# Fitting a nanobody to a bacterial cytochrome c domain-containing protein

A protein surface that mixes charged and nonpolar groups poses a problem of balance. Covering hydrocarbon is generally favorable, but a polar group that loses its water needs a new partner. The site considered here, on a bacterial cytochrome c domain-containing protein, presented such a mixture across helices and loops.

Target sequence: MRWLVVVWLMGWGLMQAQVAWADPQVPVMNPFSGDKRAIREGRSSYRNFCSNCHGGKADGRGERGQGANLRKFKKGFQKYVKIVKEGREVKGRIQNMPAWGKVLPEDEIFKIGAYLETLAKEGANWGEASRK

Starting nanobody sequence: EVQLQASGGGLVQAGGSLRLSCAASGSTSNIFYMAWYRQSPGKERELVAKSDLGILDYADSVKGRFTISNDAAKNTVDLQMNSLKPEDTAVYYCNARYLSISGGRVDNLGVWGQGTQVTVSS

Predicted starting complex, target first:
């Protein structure tokens, strides 16, 4: 009996911070805001990729776990895109936000955002982030 | 800003038909939701029919009798009401939701039209 041992070498070296340029092609405002076709496509993509965690109403009541309540999202469009592309990993949590930028094209991420704007409650912010 | 004007109400005999019309004016290009609600005396306002991103839905009590339709050229949403019953007697309201996009802001706003009375006599 031969065991195939896949040795995954955990690097002991310094993780070099990659200089992640702010994506200069991500607009301050969602270019698909109010675009009815893009919003319908975004709804379909949301249901396929996001609703299990964030809920069918985007209220944080997903079947697999508890995602953020996206109806109250207030960090602005550019931050939305960054979070969706890069994900959020927190040690000891099962409910990580995956790095969707590796799977979804940018325009699909934008269309999901355009759909989420139609679900926003008072106090949400999908526009420019405040500089106050 | 969007404004709504509902019309087409009136008095009709049971089994008859009426067509309600909701005309939208103002910044109508960003409307993504239009609906008809109704309210009878002593009751809460209830959804009758809606167009949500082009997906149509109806209250169970009106399915097969009422039809919602959209005329983008006229910026109207109509409610065709057939086989009317006395229970359909109510004030009918149209409702729209739209995105207001300006000055670095995106706001999701709702608006109501004035009601139009529908009375179905037996």
């Amino acid at each position: 009996m031969r065991w195939l041992v896949v040795v995954w070498l955990m690097g002991w070296g310094l993780m070099q911070a990659q200089v992640a340029w702010a994506d200069p092609q991500v607009p301050v405002m969602n270019p698909f805001s109010g675009d009815k076709r893009a919003i319908r496509e975004g709804r379909s993509s949301y249901r396929n990729f996001c609703s299990n965690c964030h809920g069918g109403k985007a209220d944080g009541r997903g079947e697999r776990g508890q995602g953020a309540n996206l109806r109250k999202f207030k960090k602005g469009f550019q931050k939305y895109v960054k979070i969706v592309k890069e994900g959020r990993e927190v040690k000891g949590r099962i409910q990580n936000m995956p790095a969707w930028g590796k799977v979804l094209p940018e325009d699909e991420i934008f269309k999901i955002g355009a759909y989420l704007e139609t679900l926003a409650k008072e106090g949400a912010n999908w526009g420019e982030a405040s500089r106050k | 800003e969007v404004q709504l004007q509902a019309s087409g109400g009136g008095l009709v005999q049971a089994g008859g038909s009426l067509r309600l019309s909701c005309a939208a004016s103002g910044s109508t290009s960003n409307i993504f939701y239009m609906a008809w609600y109704r309210q009878s005396p002593g009751k809460e306002r209830e959804l009758v029919a809606k167009s949500d991103l082009g997906i149509l839905d109806y209250a169970d009590s009106v399915k097969g009798r009422f039809t919602i339709s959209n005329d983008a050229a006229k910026n109207t949403v109509d409610l065709q009401m057939n086989s009317l019953k006395p229970e359909d007697t109510a004030v009918y309201y149209c409702n729209a939701r739209y995105l207001s996009i300006s000055g670095g802001r995106v706001d999701n706003l709702g608006v109501w039209g004035q009601g139009t009375q529908v009375t179905v006599s037996s």

Residues are numbered sequentially along each chain, without an antibody numbering scheme, and all substitutions were in the binder. Structures and outcomes alike were computed rather than measured, with each effect obtained by comparing predicted interfaces.

In the starting model, all three of the binder's complementarity-determining regions (CDRs) met the target. CDR1 reached target Lys36 and Thr118, CDR2 lay against Ile39, Arg43 and Tyr115, and CDR3 contacted Ser33, Glu117, Thr118 and Glu128.

## D52S

The CDR2 substitution D52S left predicted binding essentially unchanged. Binder Asp52 had formed a salt bridge with target Arg43, whereas serine made no consistent contact. The ion pair apparently contributed little, perhaps because its attraction only just repaid the cost of displacing water. The starting design was kept.

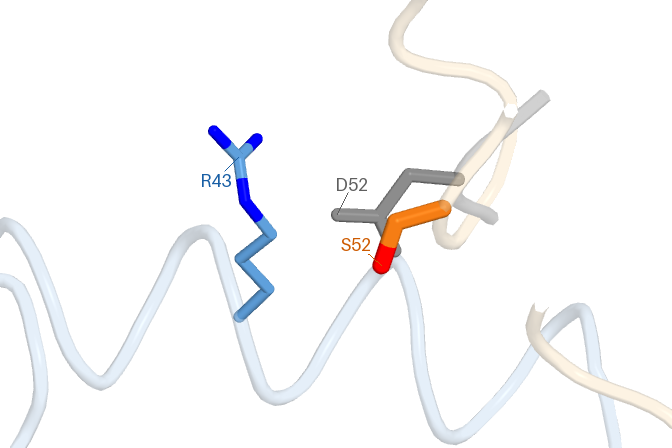
D52S is shown beside target Arg43, with the old side chain in gray, the new one in orange and the target in blue. Dashes in these pictures mark polar contacts in a single prediction; the text goes by what most predictions agree on, which may be fewer bonds.

## L99F

With L99F in CDR3, the nanobody was predicted to bind much more weakly. Binder Leu99 had rested against target Glu117, but the variant could not be placed reliably on the target. A rigid phenyl ring may have been too large for the space that leucine occupied.

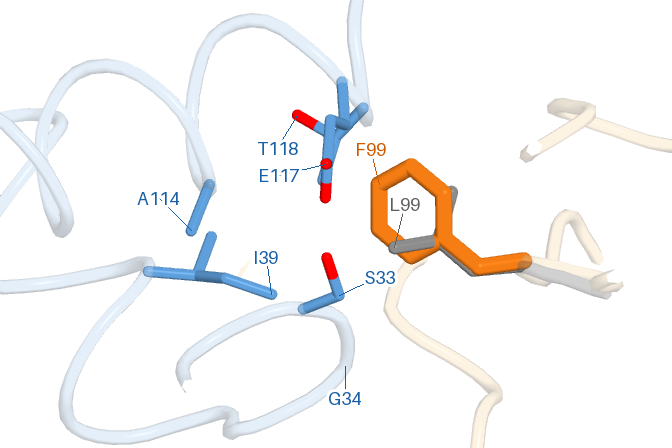
L99F is overlaid on the earlier pose, near target Ser33, Glu117 and Thr118.

## N108V

N108V, also in CDR3, weakened predicted binding sharply. Binder Asn108 had hydrogen-bonded to the backbone of target Glu117 and Thr118. Valine's side chain cannot make such bonds, which may explain why no dependable binding arrangement emerged.

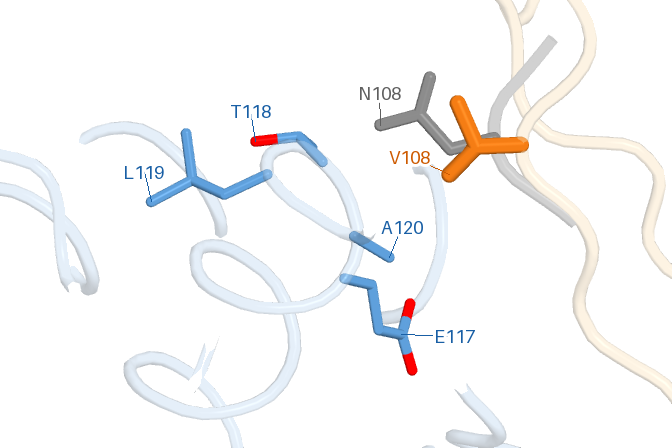
N108V is shown with target Glu117, Thr118, Leu119 and Ala120.

## N30D

The design carrying N30D in CDR1 was expected to bind far more weakly. Binder Asn30 had only grazed target Gly34, yet aspartate left the whole pose uncertain. So slight a contact does not explain the loss. Since the two side chains are similar in shape, the new negative charge is a plausible cause.

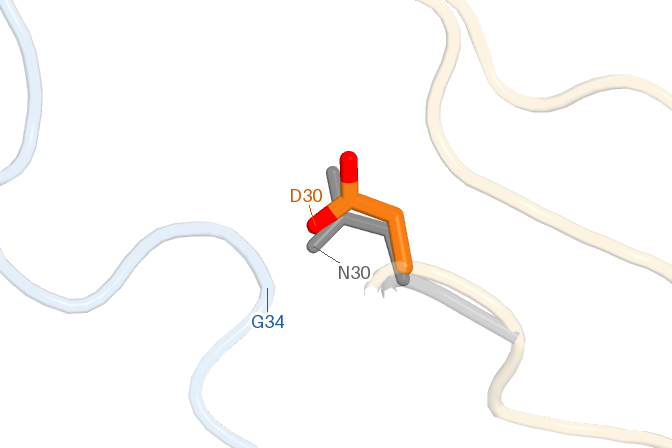
N30D is superimposed on the earlier pose beside target Gly34.

## F32S

Predicted binding fell steeply with F32S in CDR1. Binder Phe32 had lain against target Thr118, and the serine variant had no well-defined position on the target. A small polar side chain probably could not replace the broad packing surface of the ring.

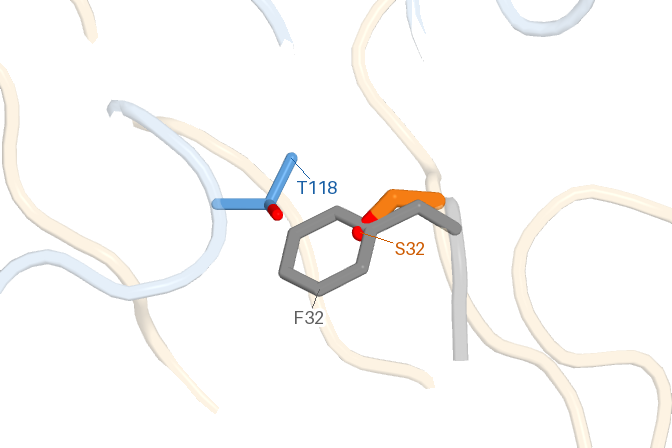
F32S is shown next to target Thr118.

## I31L

I31L in CDR1 gave a design predicted to bind more weakly. Both isoleucine and leucine made a hydrogen bond from their backbone to target Lys36, so the contacts do not account for the difference. The starting sequence remained the best design so far.

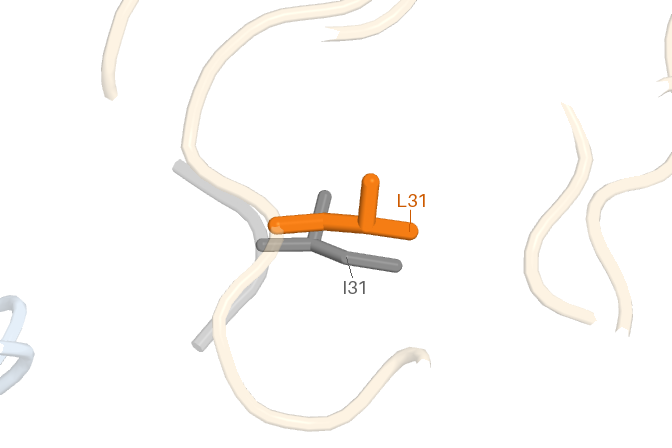
I31L is shown with no target residue close enough to draw.

## D107L

With D107L in CDR3, the nanobody was predicted to bind more tightly. Neither aspartate nor leucine touched the target consistently, so any explanation must be indirect, such as a change in loop shape or overall charge. D107L was carried forward.

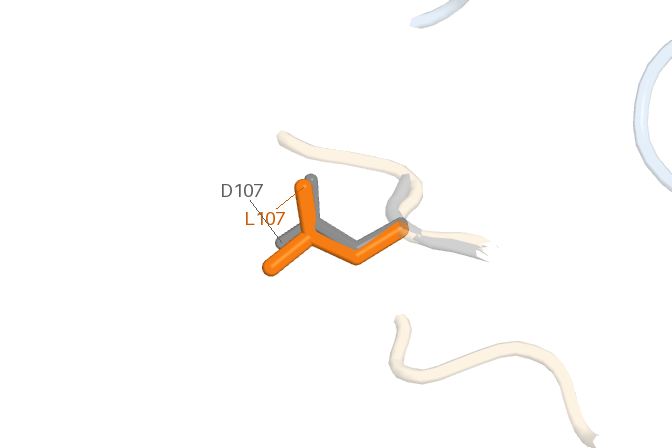
D107L appears alone, with no target residue within drawing range.

## N30T

Adding N30T in CDR1 tightened predicted binding. Where binder Asn30 had brushed target Gly34, threonine packed against it. The backbone hydrogen bond to target Lys36 also passed from binder Ile31 to Ser29, suggesting a small adjustment of the loop. Threonine may have supplied a better shape without the charge that aspartate had introduced. N30T joined D107L in the best design so far.

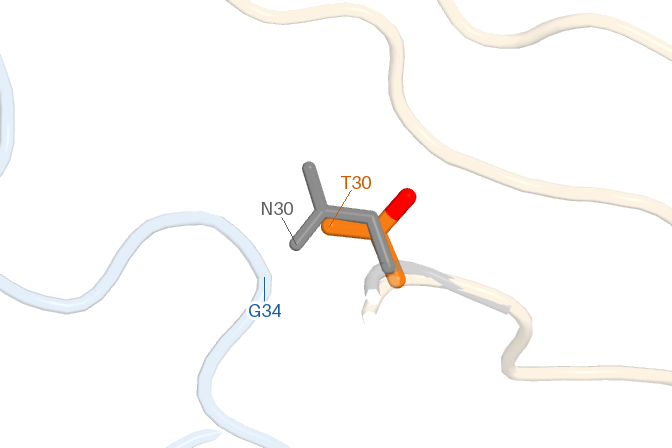
N30T is shown beside target Gly34.

## L99G

The L99G design was predicted to bind far more weakly. Glycine removed the binder side chain that had lain against target Glu117, and no reliable pose remained. Together with L99F, this suggested a need for intermediate bulk, although glycine may also have loosened CDR3.

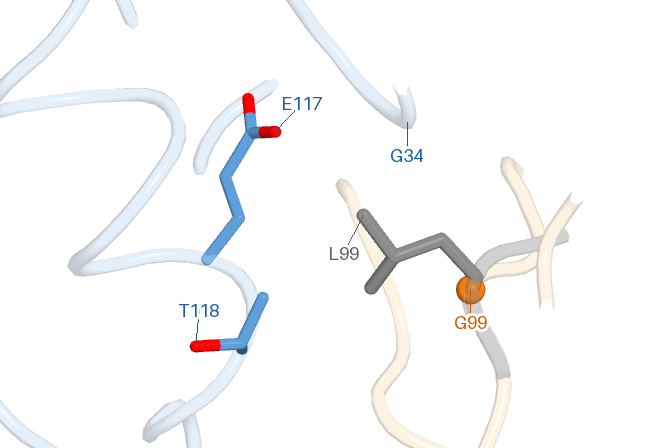
L99G is laid onto the earlier pose with target Gly34, Glu117 and Thr118.

## I55D

I55D in CDR2 produced a design expected to bind more tightly. Binder Ile55 had packed against target Arg43, and aspartate replaced that contact with a salt bridge. A carboxylate complements arginine's positive guanidinium group in both charge and hydrogen bonding. The contrast with the dispensable bridge from binder Asp52 suggests that an ion pair's value depends on its placement. I55D was retained along with N30T and D107L.

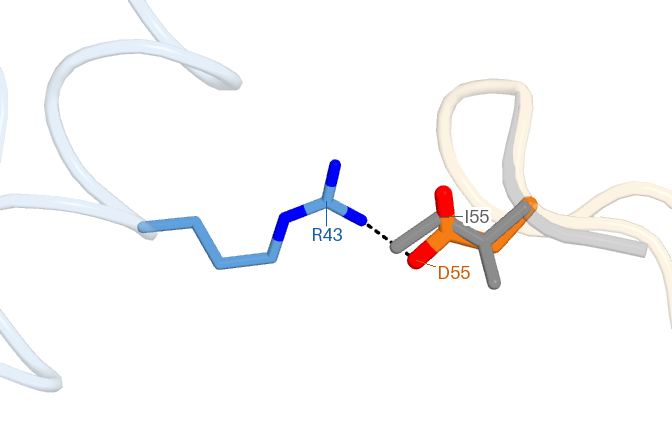
I55D is shown with target Arg43.

## L53W

Much weaker binding was predicted for L53W in CDR2. Binder Leu53 had nestled against target Ile39, Arg43 and Tyr115. Tryptophan kept the Ile39 contact but exchanged the others for target Lys36 and Thr118, while binder Ser29 lost its backbone hydrogen bond to Lys36. The large indole ring apparently could not sit where leucine had.

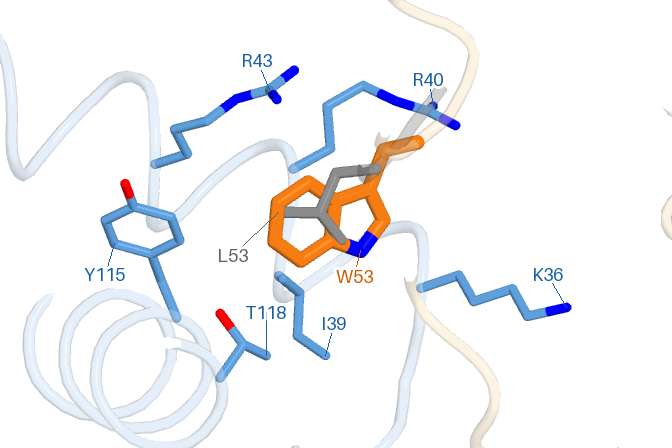
L53W is shown among target Lys36, Ile39, Arg43, Tyr115 and Thr118.

## L53E

L53E greatly reduced predicted affinity. Leucine's contacts with target Ile39, Arg43 and Tyr115 gave way to an uncertain pose. Although glutamate could in principle pair with Arg43, placing a charge in this partly nonpolar patch probably cost more than it returned.

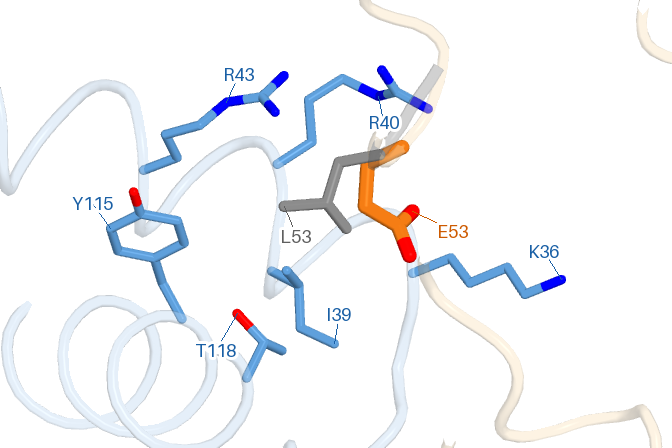
L53E is shown near target Ile39, Arg40, Arg43 and Tyr115.

## V106R

The nanobody bearing V106R in CDR3 was predicted to bind much more weakly. In the best design so far, binder Val106 sat against target Glu117 and Trp126, but the arginine variant found no convincing placement. Its long, charged side chain may have been unable to fit there, despite the opposite charge on Glu117.

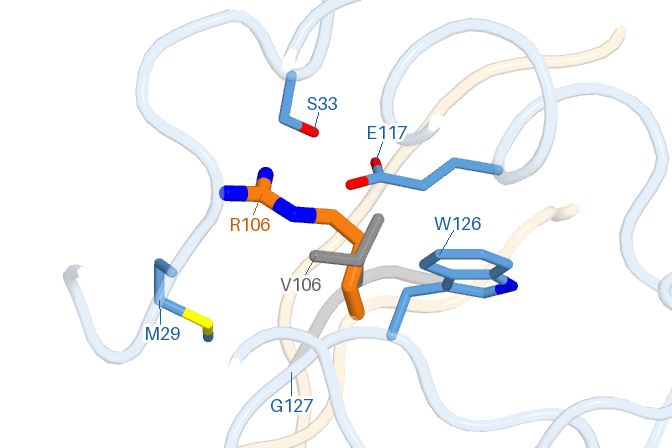
V106R is shown with target Met29, Glu117 and Trp126.

## L53D

L53D caused a large drop in predicted affinity. As with glutamate, no trustworthy pose replaced the packing against target Ile39, Arg43 and Tyr115. Acids of both lengths had now fared badly, which suggested that this position needed nonpolar contact, even though aspartate suited binder position 55 beside the same arginine.

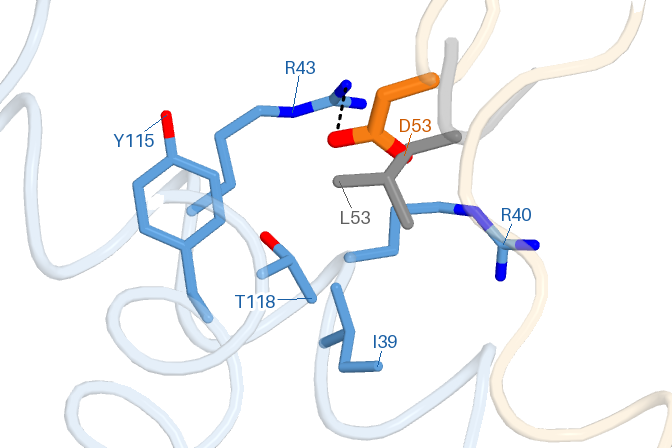
L53D is shown among target Ile39, Arg40, Arg43 and Tyr115.

## I101G

With I101G in CDR3, the design was expected to bind more weakly. Binder Ile101 had leaned on target Ser33, whereas glycine made no lasting contact. The hydrogen bond from binder Ser29 to target Lys36 also disappeared, so the cost may have extended beyond local packing.

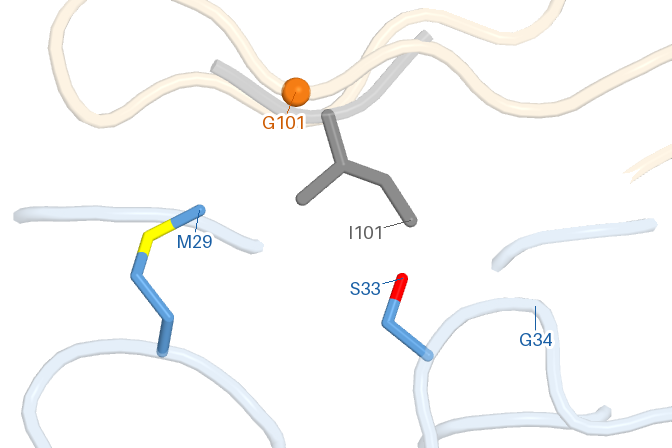
I101G is shown beside target Met29, Ser33 and Gly34.

## N108P

N108P in CDR3 weakened predicted binding. Proline packed against target Thr118 and Ala120 but lacked asparagine's hydrogen bonds to the target backbone. Elsewhere, target Arg40 gained a hydrogen bond with the backbone of binder Leu53 and a salt bridge with binder Asp55. Binder Leu99 reached target Ser33, while binder Ser29 lost its bond to target Lys36. The new contacts apparently did not make up for those lost, and both substitutions at position 108 pointed to the value of the side-chain amide.

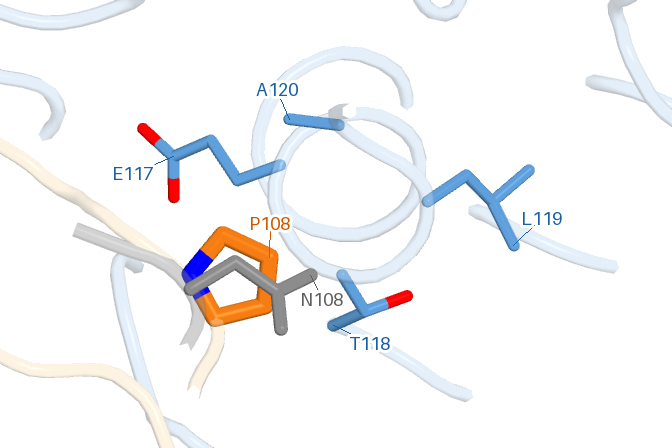
N108P is shown with target Glu117, Thr118, Leu119 and Ala120.

## D52Y

The D52Y design was predicted to bind far more weakly. In the best design so far, binder Asp52 made only glancing contact with target Arg43. Tyrosine hydrogen-bonded to target Thr118, but the nanobody shifted and binder Thr30 lost its packing against target Gly34. Because serine had been tolerated earlier, added bulk was a likelier cause than lost charge.

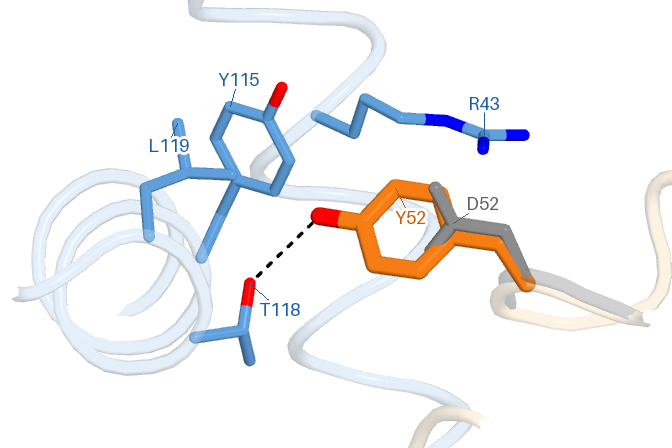
D52Y is shown near target Arg43, Tyr115, Thr118 and Leu119.

## The final design and what the site favors

The best design overall combined N30T, I55D and D107L. It was predicted to bind much more tightly than the starting nanobody, and its interface was modelled with confidence.

Final nanobody sequence: EVQLQASGGGLVQAGGSLRLSCAASGSTSTIFYMAWYRQSPGKERELVAKSDLGDLDYADSVKGRFTISNDAAKNTVDLQMNSLKPEDTAVYYCNARYLSISGGRVLNLGVWGQGTQVTVSS

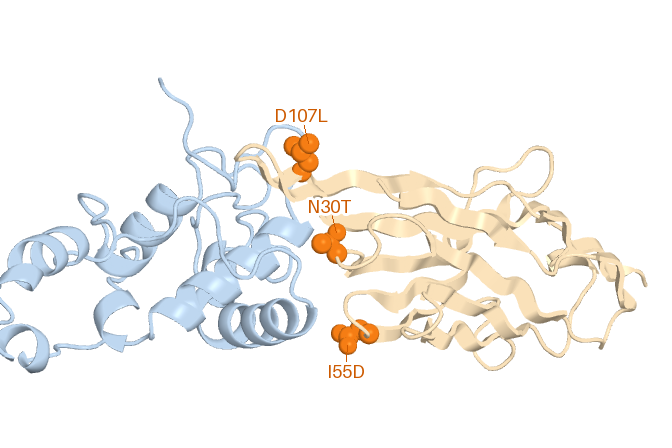
The whole complex is shown with the target in pale blue, the binder in pale orange and the side chains changed by N30T, I55D and D107L as orange spheres.

The predictions favor closely fitted nonpolar side chains at the main packing positions: binder Leu53 against target Ile39, Arg43 and Tyr115, binder Leu99 against target Glu117, and binder Val106 against target Glu117 and Trp126. The binder's aromatic Phe32 and aliphatic Ile101 extend this packing to target Thr118 and Ser33, respectively.

Among polar residues, they favor an acid at binder position 55 for target Arg43, an amide at 108 for the backbone of target Glu117 and Thr118, and a neutral threonine at 30 against target Gly34. The backbones of binder Ser29 and Gly104 add hydrogen bonds to target Lys36 and Glu128, respectively. Binder Ile31 and Leu107 are preferred for reasons the contacts do not reveal.

The predictions disfavor acids at binder positions 30 and 53, arginine at 106, bulky rings at 52, 53 and 99, and very small residues at 32, 99 and 101. An opposite charge nearby on the target is not in itself a reason to give up a well-fitted nonpolar contact.